Q: What are the target and the starting design?

A: The target is a Bacteroidota protein annotated as an outer membrane insertion C-signal, and the binder is a nanobody. All structures and binding outcomes here are predictions, with no measurements behind them.

Q: Here is the target sequence: MKKIVLLAFFGLFSLTVFSQTTITFHQSNLPFIGVNYQFGERFIPEFRVGTDSYFENMSAELAANYIFKKTDRFEFYGGAGLRVRSFDGVVVPIGLNIYPFEQKDFGFHIEGAPIIGFNDDSIFRGSFGLRYRFVKN

And the starting nanobody, numbered sequentially: QVQLVESGGGLVQAGGSLRLSCTASGRTDSIKRMAWFRQAPGKEREFLATVSWKSGRTYYMDSVKGRFTISRDKGKNTVYLQMDSLKPEDTAVYYCTAPDGYFYYKDYWGQGTQVTVSS

Structure prediction before any mutation:
């Protein structure tokens, strides 16, 4: 029973990964790239990797973001996450995805995210950048 | 604004040691980490080491690991670079930096201190 549920979960995830997957690029005081999968219309877990290779590099972060308001061109989200290695702590993202074109595969974002530090100082992370959602053929 | 002043550079023979200092002044409440870079003539600026301000966590490039030690004194707003077993290829201008900002790094750099290692 548990093995069948686990196999079904991995099978389902594999079948839909590219059609609901977005890659994100964030210019920031703590720059990062991310990959996320959108479950339903509002829930967006994201794995993020820090790209600041000359300051305590390769931080990782797992965030769970929720779109609380949508318009035709904007998605407003808030979330929570955990960051490890450099500037480790609890991350509280609040942000805006912007899709200015008729096709909604390419967009922009801006995010503010206080990071409440465990071992390093707490810091406010601001970011902006590009996002690309893979679409099913 | 943050002002950074490096000191402690000079001429030293190969195998010798120097200790560099960098003191921050001005709006130092925003400092989260400090780092050392160097630039040899005709080369690009090279990252050497960084220290996290609160935790004291350090990171070193492989080229200097084991020979250089970064440390900080929070009470004096000062970061140090202890350089041991110096080689002629360590000859460069050494800079400290204290990155700041919210949406991108705003780097504050000192004017640098010359280190010359003779063979």
């Amino acid at each position: 029973m548990k093995k069948i549920v686990l196999l079904a979960f991995f099978g389902l995830f594999s079948l839909t990964v590219f059609s609901q997957t977005t890659i994100t690029f964030h210019q920031s005081n703590l720059p990062f790239i991310g990959v996320n999968y959108q479950f339903g219309e509002r829930f967006i877990p994201e794995f993020r990797v820090g790209t600041d290779s000359y300051f305590e590099n390769m931080s990782a972060e797992l965030a769970a973001n929720y779109i609380f308001k949508k318009t035709d061109r904007f998605e407003f989200y808030g979330g929570a996450g955990l960051r490890v290695r450099s500037f480790d702590g609890v991350v509280v993202p609040i942000g805006l995805n912007i899709y200015p074109f008729e096709q909604k595969d390419f967009g922009f974002h801006i995010e503010g995210a206080p990071i409440i530090g465990f071992n390093d100082d707490s810091i406010f992370r601001g970011s902006f950048g590009l996002r690309y959602r893979f679409v099913k053929n | 604004q943050v002002q950074l002043v490096e000191s402690g550079g000079g001429l030293v023979q190969a195998g010798g040691s120097l200790r560099l200092s960098c003191t921050a002044s001005g709006r130092t409440d925003s400092i989260k980490r400090m780092a050392w870079f160097r630039q040899a003539p005709g080369k690009e600026r090279e990252f050497l080491a960084t220290v996290s301000w609160k935790s004291g966590r350090t990171y070193y490039m492989d080229s200097v690991k084991g020979r250089f030690t970064i440390s900080r004194d929070k009470g004096k707003n000062t970061v140090y670079l202890q350089m041991d077993s110096l080689k002629p290829e360590d000859t460069a201008v050494y800079y400290c930096t204290a990155p700041d900002g919210y949406f991108y790094y705003k780097d504050y750099w000192g004017q640098g201190t010359q280190v010359t290692v003779s063979s």

How does it sit?

A: Its CDR3 lies along target strands, making backbone hydrogen bonds to S28, N29 and G126. CDR1 and CDR2 meet target loops carrying F87 and the acidic D52, D88 and D120. Framework residues F37 and F47 rest against the target's Y54.

Q: What does G101T+Y104F+Y105I do in CDR3? G101's backbone bonds to target N29, Y104 grazes target Q27 to N29, and Y105 touches target N29 and hydrogen-bonds to D52.

A: This variant is a poorer predicted binder. The pose shifts: F104 meets target F128, T101 and I105 only brush the surface, and binder R33 trades its salt bridge to target D52 for one to D120. No single swap can be blamed.

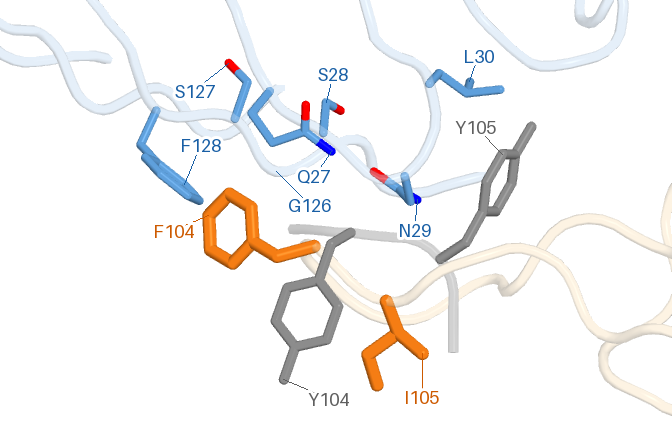
Y104F and Y105I near target N29 and F128, with old side chains gray, new ones orange and target residues blue. Here and below, any dashes link polar atoms that lie close in one sampled model; the discussion ignores those that don't recur across predictions.

Q: And Y105I alone, replacing the tyrosine that bonds to target D52?

A: It is predicted to bind far more weakly, with no reliable placement. Isoleucine cannot hydrogen-bond to that aspartate, which may matter, though it is unclear why the triple swap suffers less.

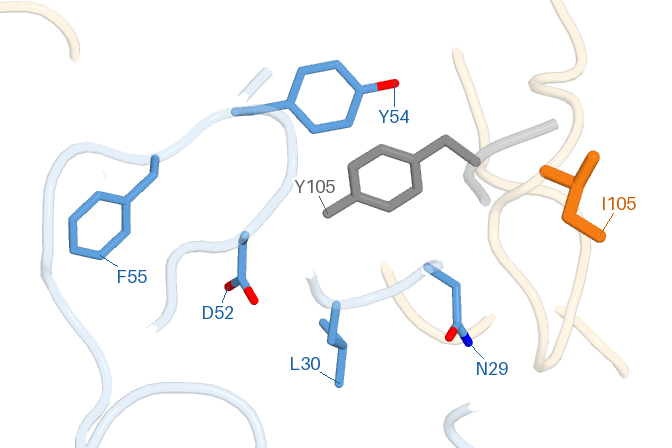
Y105I near target N29, D52 and Y54.

Q: What about G101S, where the backbone bonds to target N29?

A: The variant is a much poorer predicted binder, and its position is uncertain. Glycine may allow a backbone shape that residues with side chains adopt less easily.

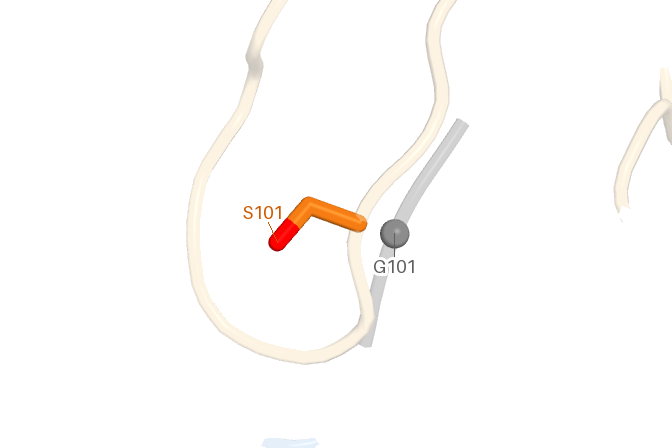
G101S, with no target residue close enough to be drawn.

Q: T97 in CDR3 has no consistent target contact. How does T97V fare?

A: It is predicted to bind more weakly. Valine reaches target Y54, but binder Y102 loses target F124 and G126, and binder F103 loses I110. Removing the hydroxyl may subtly rearrange CDR3.

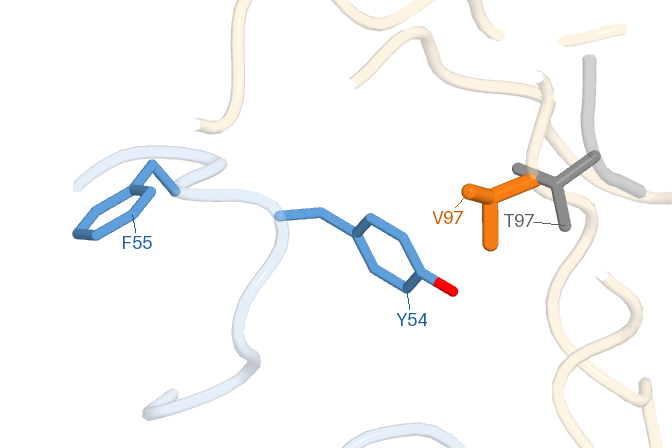
T97V beside target Y54 and F55.

Q: What happens with Y105K, at the tyrosine touching target N29 and D52?

A: This is a better predicted binder and becomes the current lead. Lysine forms a salt bridge with target D52, bonds to the backbone of N29 and touches Y54. A positive charge probably suits the aspartate better than a hydroxyl does. Binder S52 also gains a bond to target D120.

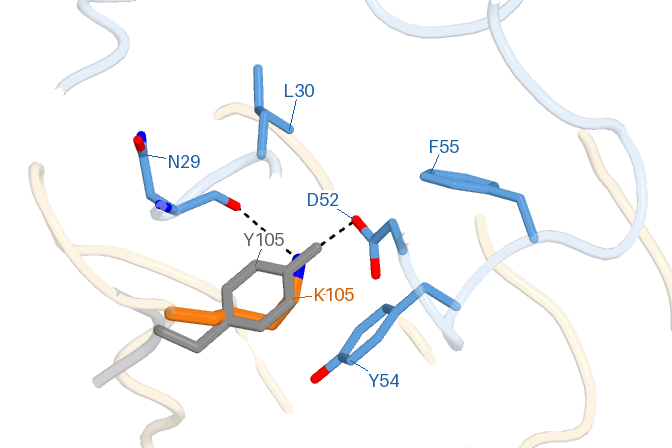
Y105K among target N29, D52 and Y54.

Q: With K105 in place, what of Y102L? Y102 leans on target F124 and pairs with the backbone of G126.

A: It is predicted to bind much more weakly. Leucine keeps both contacts and adds backbone bonds to target N29, while binder R57 loses its salt bridge to target D120. The local contacts do not explain so large a drop.

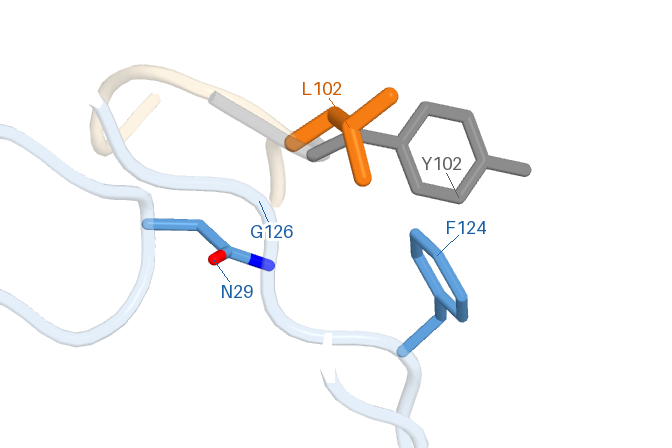
Y102L near target N29, F124 and G126.

Q: How about K105F, replacing the lysine that engages target D52, N29 and Y54?

A: The result is a far poorer predicted binder. Phenylalanine lies against target Q27 and F128 instead, and binder F103 loses target I110. Tyrosine and lysine can both donate a hydrogen bond to D52, whereas phenylalanine and isoleucine cannot, which likely separates them.

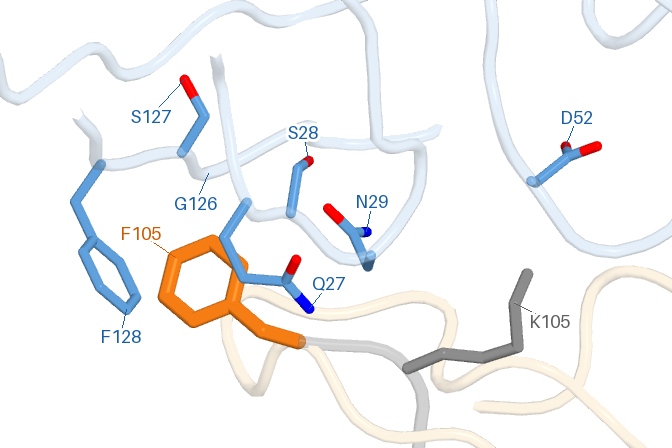
K105F with target Q27, D52 and F128.

Q: In CDR2, R57 forms salt bridges with target D88 and D120, bonds to R85's backbone and touches N119. What does R57I do?

A: Predicted binding is far weaker, and no dependable pose emerges. A short hydrophobic side chain presumably leaves those two aspartates without their positive partner.

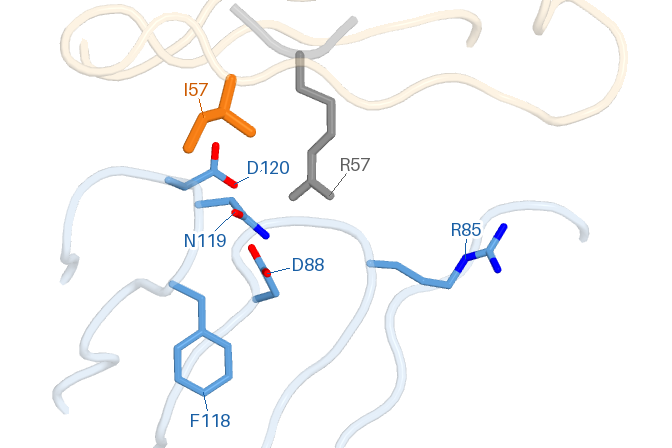
R57I near target R85, D88 and D120.

Q: F103 pairs with the backbone of target S28 and covers I110 and G126 to F128. What about F103Y?

A: It is a much poorer predicted binder, with no trustworthy placement. The added hydroxyl may be hard to accommodate on this largely nonpolar patch.

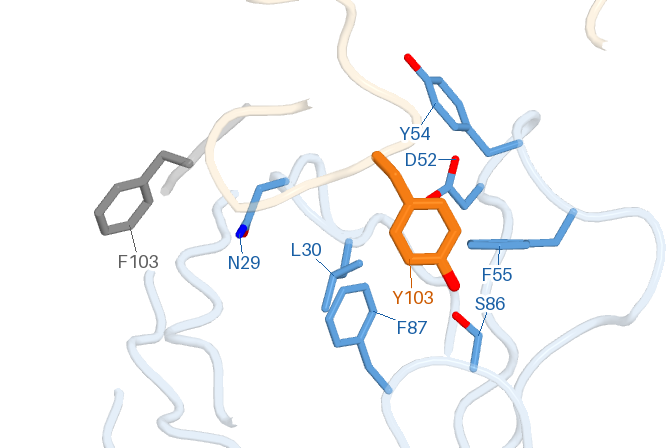
F103Y laid onto the earlier design's pose, with target N29, D52 and Y54.

Q: And P99I, at a CDR3 proline resting on target Y54?

A: This variant is predicted to bind far more weakly. Isoleucine touches target Y54 and F55, but binder G101 loses its bond to target N29, Y102 loses F124, and R57 loses R85. Proline's rigidity probably helps hold the loop in shape.

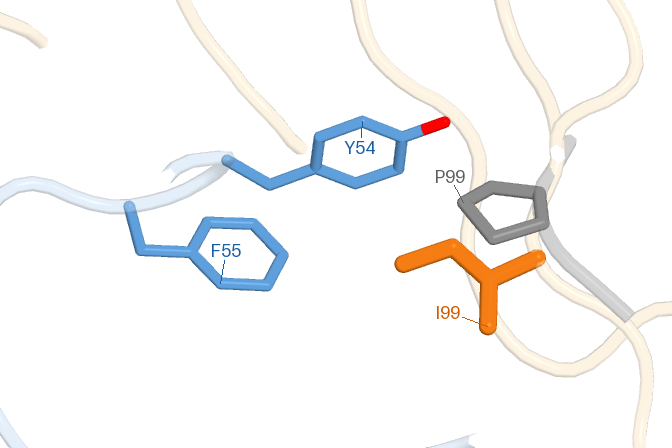
P99I beside target Y54 and F55.

Q: D107 in CDR3 hydrogen-bonds to target Y54. How does D107I compare?

A: It is a far poorer predicted binder and cannot be placed reliably. Isoleucine cannot accept that bond, and losing the charge might also disturb the loop.

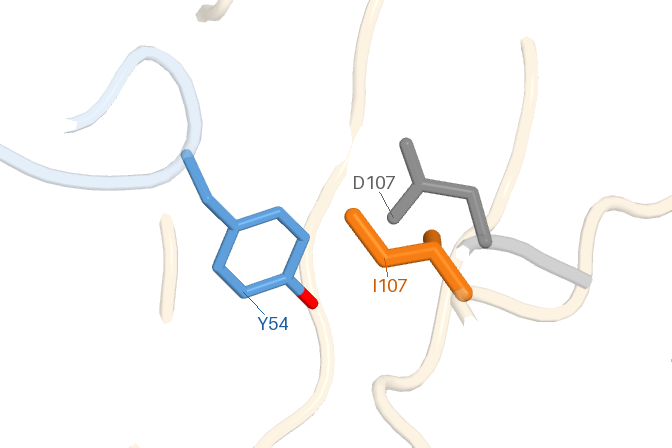
D107I near target Y54.

Q: What about A35I in CDR1, where alanine also touches target Y54?

A: Predicted binding is about the same, so the current lead stays. Isoleucine contacts target F55 instead, and binder D107 settles against Y54. There seems to be room for bulk but little reward.

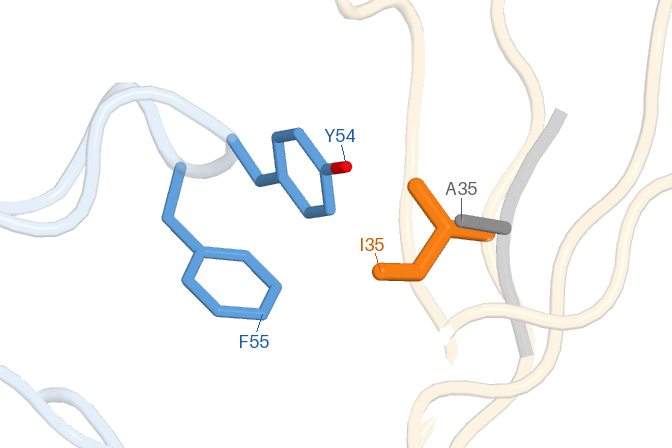
A35I beside target Y54 and F55.

Q: What does F103Q do at the ring covering target I110 and G126 to F128?

A: It is predicted to bind much more weakly, again without a dependable pose. Tyrosine and glutamine both add polarity, which suggests that this spot prefers a purely nonpolar side chain.

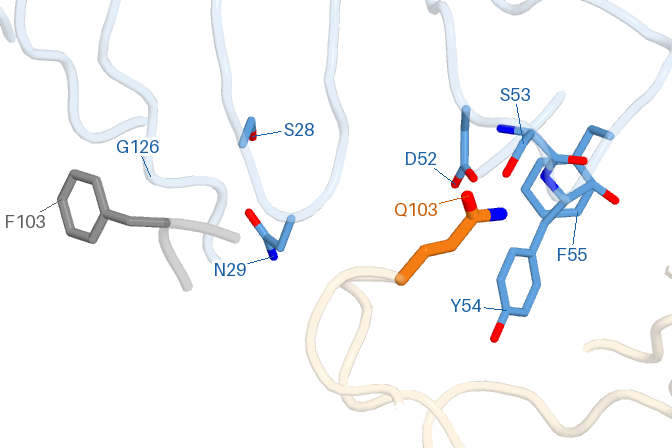
F103Q laid onto the earlier design's pose, with target S28, N29 and G126.

Q: And S52L+R57K+Y102L? S52 in CDR2 bonds to target D120, R57 bridges target D88 and D120, and Y102 meets target F124 and G126.

A: The combination is predicted to bind more tightly and becomes the current lead. L52 rests against target F87 and D121, K57 keeps the D88 salt bridge, and L102 touches F124 and pairs with the backbones of N29 and G126. Added nonpolar contact with the charge preserved may help, but neither CDR2 swap is tested alone. Since Y102L by itself fares much worse, its effect may depend on its companions.

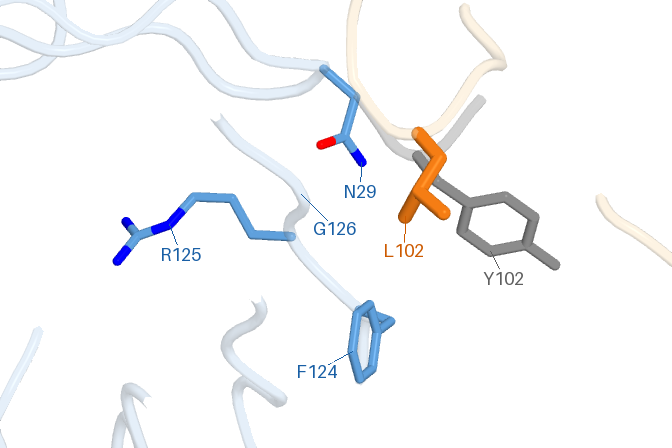
Y102L near target N29, F124 and G126.

Q: In that design, Y59 in CDR2 touches target R85 and S86 and bonds to R85's backbone. What about Y59H?

A: It is a better predicted binder and is kept. Histidine lies against target F55. Binder R33 gains a bond to target N29's backbone and L52 gains S86, while binder L52 and S55 lose contacts with target D121. The smaller ring may let the interface settle differently.

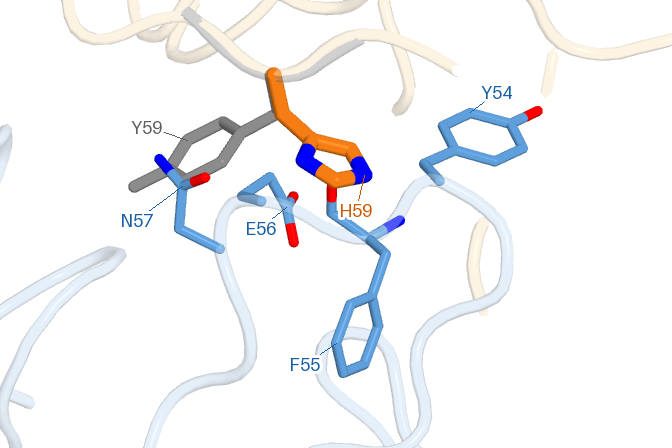
Y59H near target F55 and E56, with the old binder laid onto the new pose.

Q: Which design is best overall?

A: The one carrying S52L+R57K+Y59H+Y102L+Y105K. It is predicted to bind far more tightly than the start, with a confidently modelled interface.

Its sequence is: QVQLVESGGGLVQAGGSLRLSCTASGRTDSIKRMAWFRQAPGKEREFLATVLWKSGKTHYMDSVKGRFTISRDKGKNTVYLQMDSLKPEDTAVYYCTAPDGLFYKKDYWGQGTQVTVSS

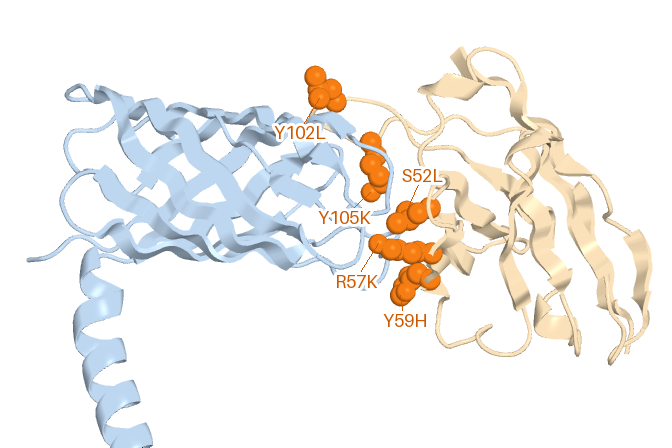
The final complex, target pale blue and binder pale orange, with side chains that differ from the start as orange spheres.

Q: What does this target want from a binder?

A: The predictions favor positive charges facing its acidic loops: binder K105 and R33 at target D52, and lysine or arginine at 57 for target D88 and D120. Along the target's strands they favor binder F103 over I110 and G126 to F128, with G101 and P99 apparently shaping the loop.

The target's Y54 is best surrounded by binder F37, F47, T97 and P99, with D107 supplying a hydrogen bond, while binder H59 suits the neighboring target F55. Leucines at binder positions 52 and 102 are supported only together with K57.

The predictions argue against polar groups at 103, replacing G101 or P99, and swapping the polar side chains at 57, 97, 105 or 107 for purely hydrophobic ones.